# Shaping a minibinder against a Sphingomonas DUF6265 protein

The starting design is a small helical binder that lays its N-terminal tail against strands and loops of the target, a DUF6265 domain-containing protein from Sphingomonas. Its first, third and fourth helices add further contacts.

Target: MRFAVAMAGLLAVAALPARAQDAASLGWLSGNWHFEAPDRRWTAEWWTEPMGGMLMGGSVTGIGGQADFFEHARIAADADGTLTYFAMPRGQAAVPFRLVRADKGEAMFENAANDFPQRIHYRREGDTLVATISTLDGARVERWHYRRR

Starting binder: PRVYSPEDQYYFELLKDKDFEFTDEEIKKMPTDALRAFLYILAELRRNADPEEYEKYQEQFERLLEEYEKRAAR

This is the structural model for those sequences.
């Protein structure tokens, strides 16, 4: 009886790490983010504060005074509890990217079955946010060096 | 960031082909949102291009940008 109770307690503690990655831990991603590129190209990306286990976000890309691309997004737990980045480029069906790594000011989401990207990575340092998309092997990479507004 | 749709990924591979070139008629007839999408893709290809491919992507970018700006000047 004493040994069985102690073993049950240890098993419960071992299950806690799987729950450490919730939406509230991504509050550092919230804000309005802006990137200027050569030739008058630009991207604006935004994320809400975490609200009820979810962050809502999206992006708009354009040239000069005109937008040409938009994406809706959300970050929320999937059915199995894994924090998942859902991307809806041009309002199309959601493409899920599951969280595979998180640290202070950093999050990495992956979908090996997607054509491009297969990885979405964010790193924040102060008023800068670097968003990187890539293939899993890193052979193809696109990057935004955002500034907060 | 930007997740590529299947159509955008197809166009990325098409424009990456060193033998591909838009005709003048294709540029004139394409919808304006297609022009902007191709300009984005060409800029990304240009960023990573070696010197030989850079000139190709830049020339195509300039041809499409000229048409885009012509339409925007209305």
């Amino acid at each position: 009886m004493r040994f069985a109770v102690a073993m049950a307690g240890l098993l419960a503690v071992a299950a806690l790490p799987a729950r450490a990655q919730d939406a509230a831990s991504l509050g550092w991603l919230s804000g309005n983010w802006h990137f200027e590129a050569p030739d008058r190209r630009w991207t604006a990306e935004w994320w809400t504060e975490p609200m009820g286990g979810m962050l809502m976000g999206g992006s708009v890309t354009g040239i000069g005074g005109q937008a040409d691309f938009f994406e809706h997004a959300r970050i929320a737990a999937d059915a199995d509890g894994t924090l998942t980045y859902f991307a809806m480029p041009r309002g199309q069906a959601a493409v899920p990217f599951r969280l595979v790594r998180a640290d202070k000011g950093e999050a990495m989401f992956e979908n090996a079955a997607n054509d491009f990207p297969q990885r979405i990575h964010y790193r924040r340092e102060g008023d800068t946010l670097v968003a990187t998309i890539s293939t899993l092997d890193g052979a193809r990479v696109e990057r935004w060096h955002y500034r907060r507004r | 960031p930007r997740v590529y749709s299947p159509e955008d990924q197809y166009y990325f591979e098409l424009l990456k082909d060193k033998d591909f070139e838009f005709t003048d008629e294709e540029i004139k007839k394409m919808p304006t949102d297609a022009l902007r999408a191709f300009l984005y893709i060409l800029a990304e290809l240009r960023r990573n291009a070696d010197p030989e491919e850079y000139e190709k992507y830049q020339e195509q970018f300039e041809r499409l940008l000229e048409e885009y700006e012509k339409r925007a000047a209305r």

All structures and outcomes here are computed, and none has been checked by experiment. Mutations always refer to the binder, and each step is compared with the current lead, the best design so far.

## Helices 1 and 4

Step 1. What does F12T do in helix 1?

Result: It is predicted to impair binding. The binder's F12 rests against target R140, which threonine hardly reaches. A broad ring probably covers the arginine better than a short polar side chain.

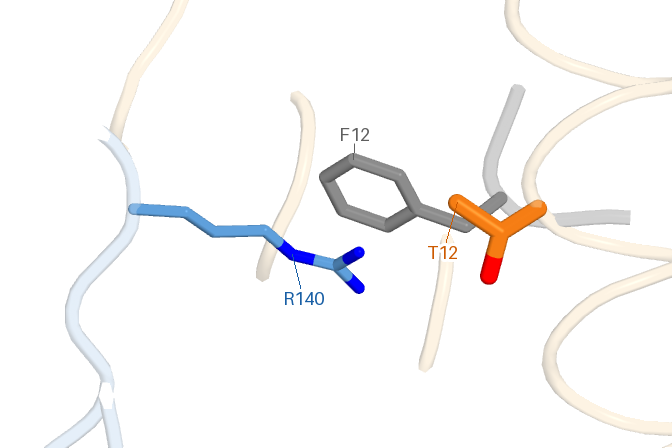
F12T beside target R140, with the old side chain gray, the new one orange and target residues blue. Here and below, any dashes link polar atoms that lie close in one sampled model; the discussion ignores those that don't recur across predictions.

Step 2. How does L65Y fare in helix 4?

Result: It comes out ahead in the prediction and becomes the current lead. Leucine makes no lasting contact, whereas tyrosine packs against target D39 and hydrogen-bonds to its backbone and to target R40. Added reach and a hydroxyl seem to suit this charged loop.

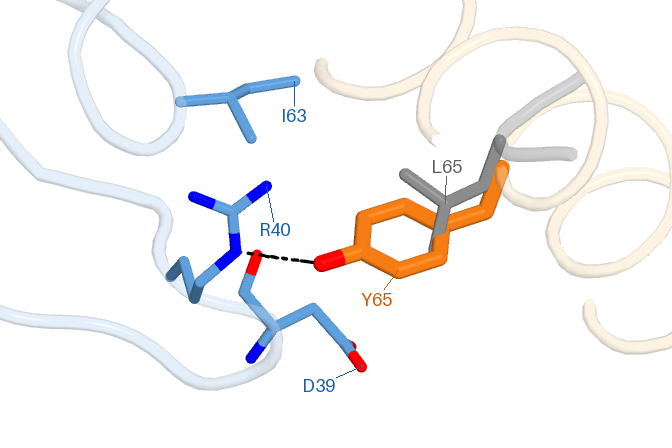
L65Y near target D39, R40 and I63.

## Helix 3 and its surroundings

Step 3. What follows from R36M+Y40Q?

Result: The pair is predicted to be tolerated, with no clear gain, so the lead stays. Methionine extends arginine's packing on target I63 and D68 to G62, Q66 and A67. Glutamine trades tyrosine's hydrogen bond to target E142 for bonds to target R41 and the G62 backbone. Gains and losses may cancel.

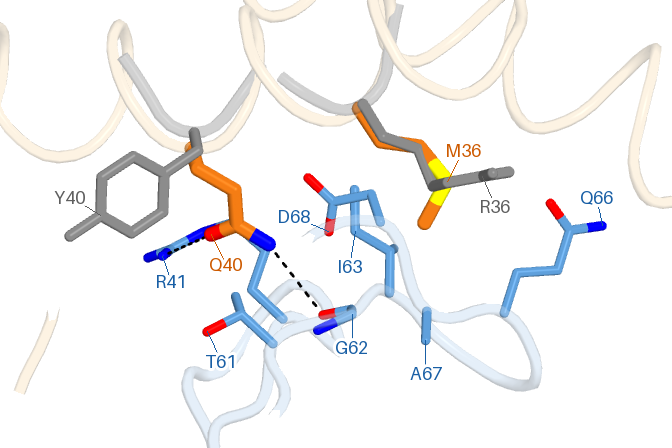
R36M+Y40Q with target R41, T61, G62, I63 and D68.

Step 4. What about R36L?

Result: The modelled interaction gets weaker. Leucine touches target I63 and D68 as arginine does, without methionine's wider coverage. Elsewhere, the binder's P1 and Y4 lose hydrogen bonds, but they do so in step 3 too, leaving the cause uncertain.

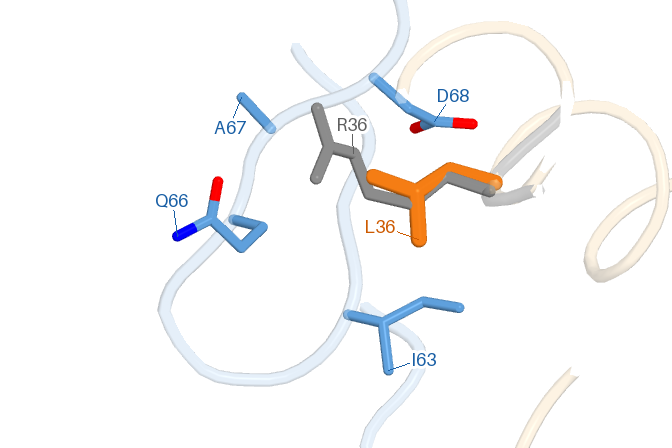
R36L beside target I63, Q66, A67 and D68.

Step 5. How does R36M+A37T+A72E compare?

Result: It scores above the current lead in the prediction, and all three mutations are carried forward. Methionine again spreads across target G62, I63 and Q66 to D68. Threonine hydrogen-bonds to target D68 and R90, which alanine only grazes. In helix 4, glutamate gives a previously uninvolved position a bond to the target's G65 backbone. Each is a plausible contributor, but none is isolated.

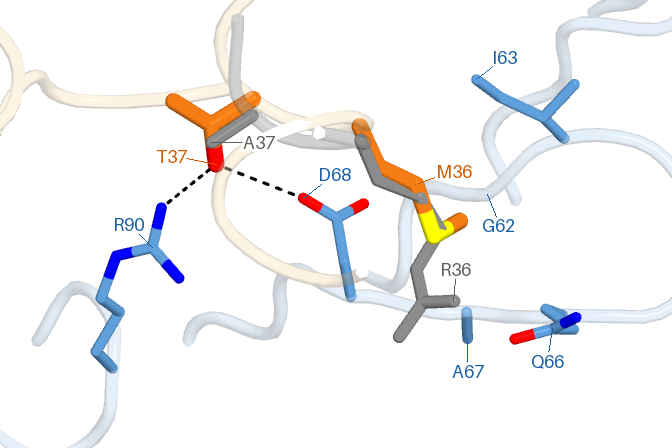
R36M+A37T with target G62, I63, Q66, D68 and R90.

Step 6. What happens with T37Y+E44K+R47Y?

Result: The design falls far behind in the prediction. Lysine replaces a like-charge pairing with a salt bridge to target E142, though it sits near the positive target R41. Meanwhile, the binder's T37 loses its bonds to target D68 and R90, and R47 its bond to the target's V141 backbone. Those losses may outweigh the new bridge.

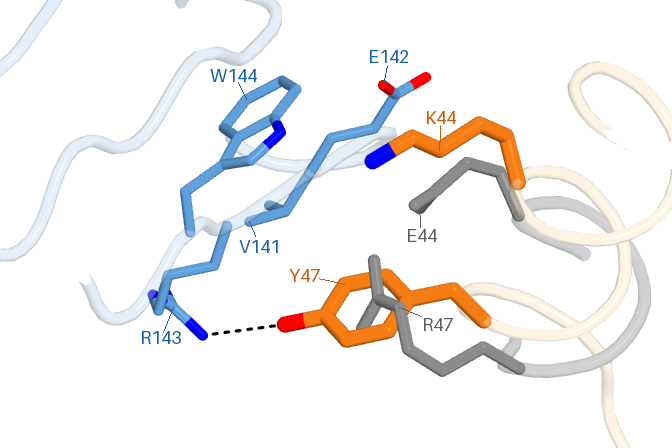
E44K+R47Y near target V141, E142, R143 and W144.

## The N-terminal tail and the helices

Step 7. What is the effect of Y4S+M36I+R47E?

Result: It is predicted to be severely damaging. Serine keeps the backbone bond to target F116 but gives up tyrosine's packing on target F116, R140 and E142 and its bond to E142. Isoleucine misses target G62 and A67, and glutamate drops arginine's bond to target V141. Any of these could contribute.

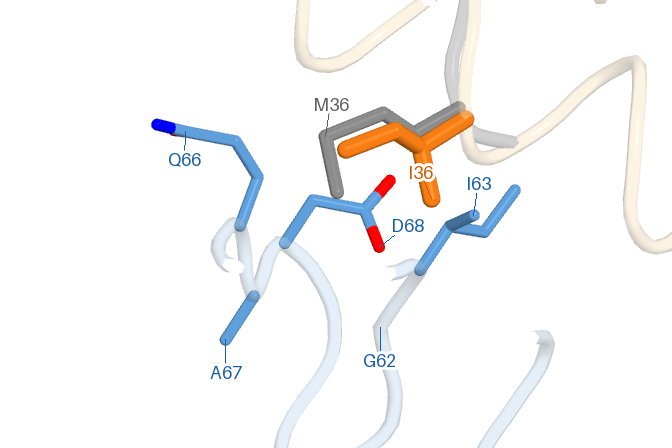
M36I beside target G62, I63, Q66, A67 and D68.

Step 8. How does R2Y+P6Y fare?

Result: It scores far below the current lead, with no reliable bound structure predicted. In the lead, the binder's R2 lies against target F69 and W144, while P6 only brushes target Q92. Without a dependable model, neither tyrosine can be singled out.

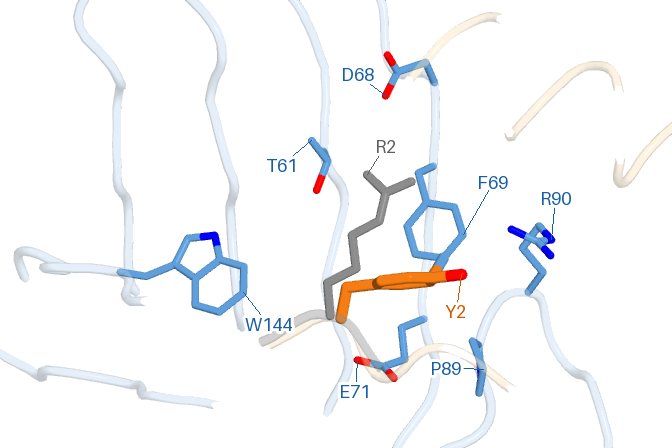
R2Y near target F69, E71, R90 and W144.

Step 9. What does P1I do at the tip of the tail?

Result: Predicted binding is essentially unchanged, and the lead stays. Like proline, isoleucine packs among target Y122, I133 and W144. It leaves target A131, reaches Y85 and I120, and adds a backbone bond to target E45. Elsewhere, the binder's R46 loses its salt bridge to target D39, perhaps offsetting the gains.

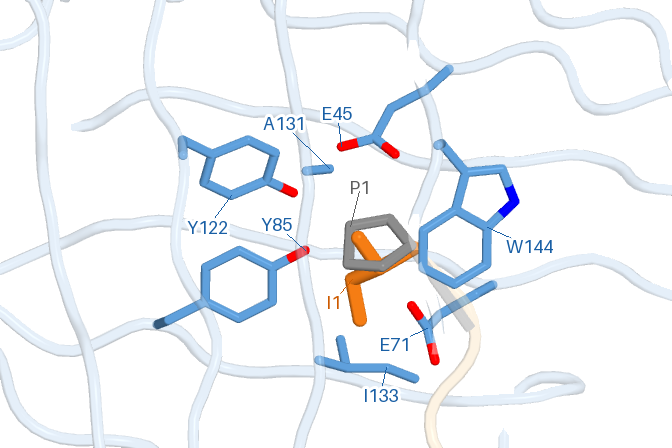
P1I among target E45, Y85, Y122, I133 and W144.

Step 10. And P1L?

Result: It is predicted to impair binding greatly, and the binder can no longer be placed with confidence. Proline's packing and its backbone bond to target S59 have no dependable replacement. Since isoleucine is tolerated, shape may matter as well as hydrophobicity, though no contacts are available to explain the difference.

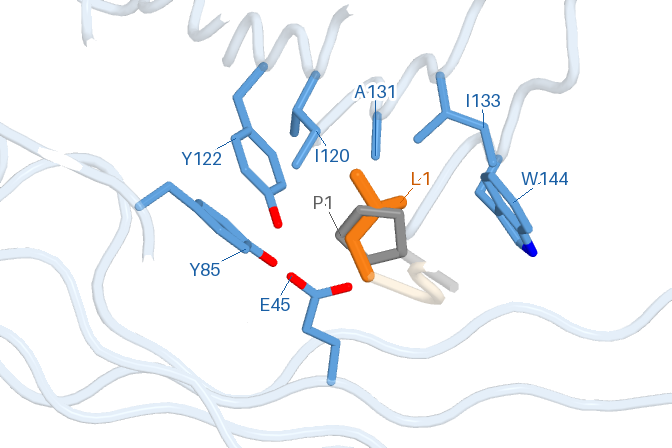
P1L near target Y85, I120, Y122, I133 and W144.

Step 11. What comes of Y4W+F12L?

Result: The pair comes out far behind, with no trustworthy predicted complex. Both original binder rings lean on target R140, and Y4 also bonds to target E142. Tryptophan is bulkier and lacks the hydroxyl, while leucine lacks a flat face. Either change could be responsible.

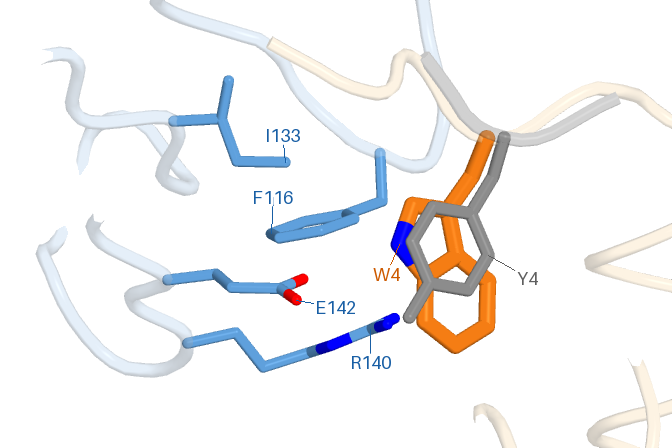
Y4W near target F116, I133, R140 and E142.

Step 12. How does P1I+S5T compare?

Result: The modelled interaction gets stronger, and both mutations enter the current lead. Isoleucine packs as in step 9, now with backbone bonds to target E45, S59 and Y146. Threonine rests on target P89, R90 and Q92, which serine scarcely meets. Because P1I alone is neutral, threonine's extra methyl group probably tips the balance, at least alongside isoleucine.

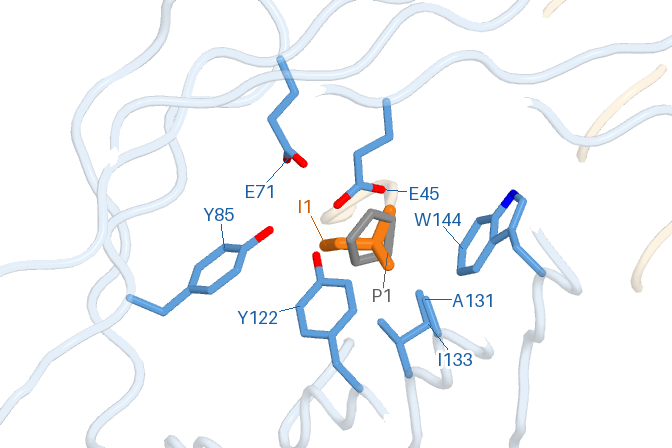
P1I with target E45, Y85, Y122, I133 and W144.

Step 13. What does Y4S+D33V+R74Q do?

Result: It scores below the current lead in the prediction. Serine retains contact with target F116 but loses tyrosine's packing and hydrogen bonds at target R140 and E142. Valine gains packing on target D68, and binder position 74 makes no stable contact either way. The missing tyrosine is a likely, though unisolated, cause.

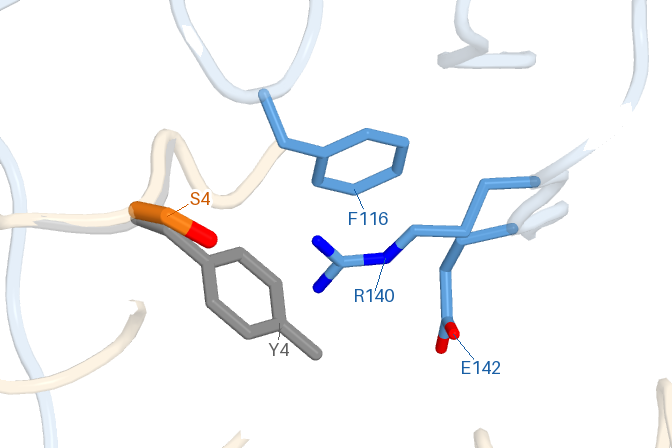
Y4S beside target F116, R140 and E142.

Step 14. What about R2M+Y4F+A43L?

Result: The combination is predicted to be highly damaging and yields no convincing bound arrangement. Methionine removes the charge beside target F69 and W144, and phenylalanine lacks the hydroxyl for bonding to target R140 and E142. Leucine adds bulk where alanine skims target R41. Their effects cannot be separated.

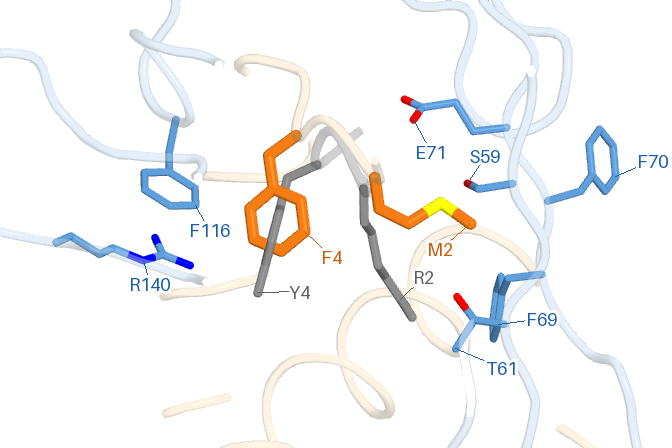
R2M+Y4F near target F69, E71, F116 and R140.

Step 15. How does R2L+F12M+E72K fare?

Result: It lands far behind in the prediction, its placement unresolved. The mutations remove the arginine against target F69 and W144 and the ring on target R140. They also reverse the charge of the binder's E72, which in the lead forms a salt bridge with target R40. Repulsion there is one possible cause.

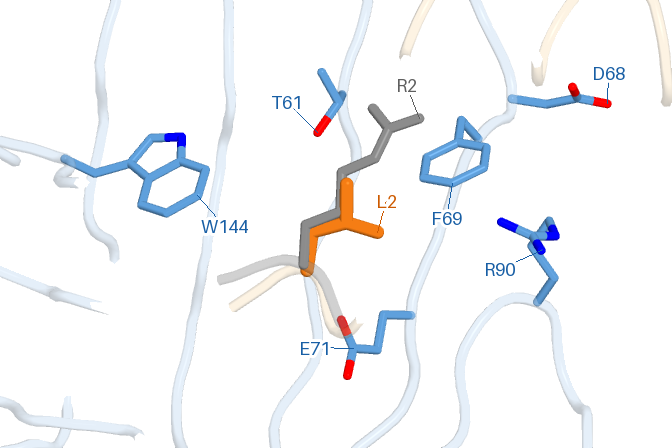
R2L near target F69, E71, R90 and W144.

Step 16. What is the effect of E44A in helix 3?

Result: It is predicted to be tolerated without improving binding, so the lead stays. Alanine still touches target E142 and removes the like-charge pairing. However, the binder's Y4, R46 and R47 lose polar contacts, which may cancel that relief.

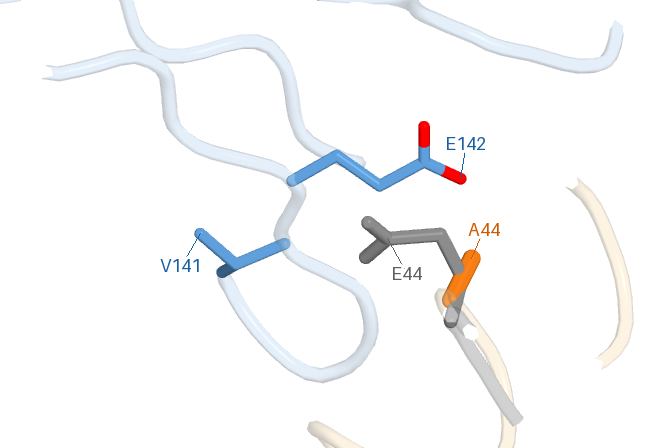
E44A beside target V141 and E142.

## The whole interface

The best design is that of step 12, carrying P1I+S5T+R36M+A37T+L65Y+A72E. It scores far above the start in the prediction, with a confidently modelled interface.

Best binder: IRVYTPEDQYYFELLKDKDFEFTDEEIKKMPTDALMTFLYILAELRRNADPEEYEKYQEQFERLYEEYEKREAR

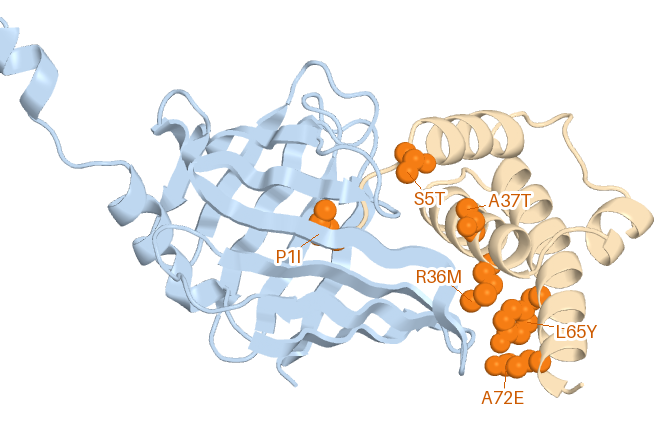
The final complex, with the target pale blue, the binder pale orange and side chains that differ from the start as orange spheres.

## What this target wants

In the binder's tail, the predictions favor isoleucine or proline at position 1, among the target's hydrophobic strand residues, and threonine at 5 alongside I1. They support keeping R2, Y4 and F12: every variant replacing one falls behind, although only F12 is tested alone. The binder's V3, packed against target A87, P89 and F97, is never varied.

In the binder's helices, the predictions favor tyrosine at 65 for the target's D39 and R40 loop. They also favor, as a set, flexible methionine at 36 across target G62 to D68, a small hydrogen-bonding threonine at 37, and glutamate at 72 near target R40.

The predictions argue against leucine at binder positions 1 or 36 and threonine at 12, and suggest caution in replacing T37 or R47. Removing the like-charge pairing at binder position 44 brings no predicted gain by itself.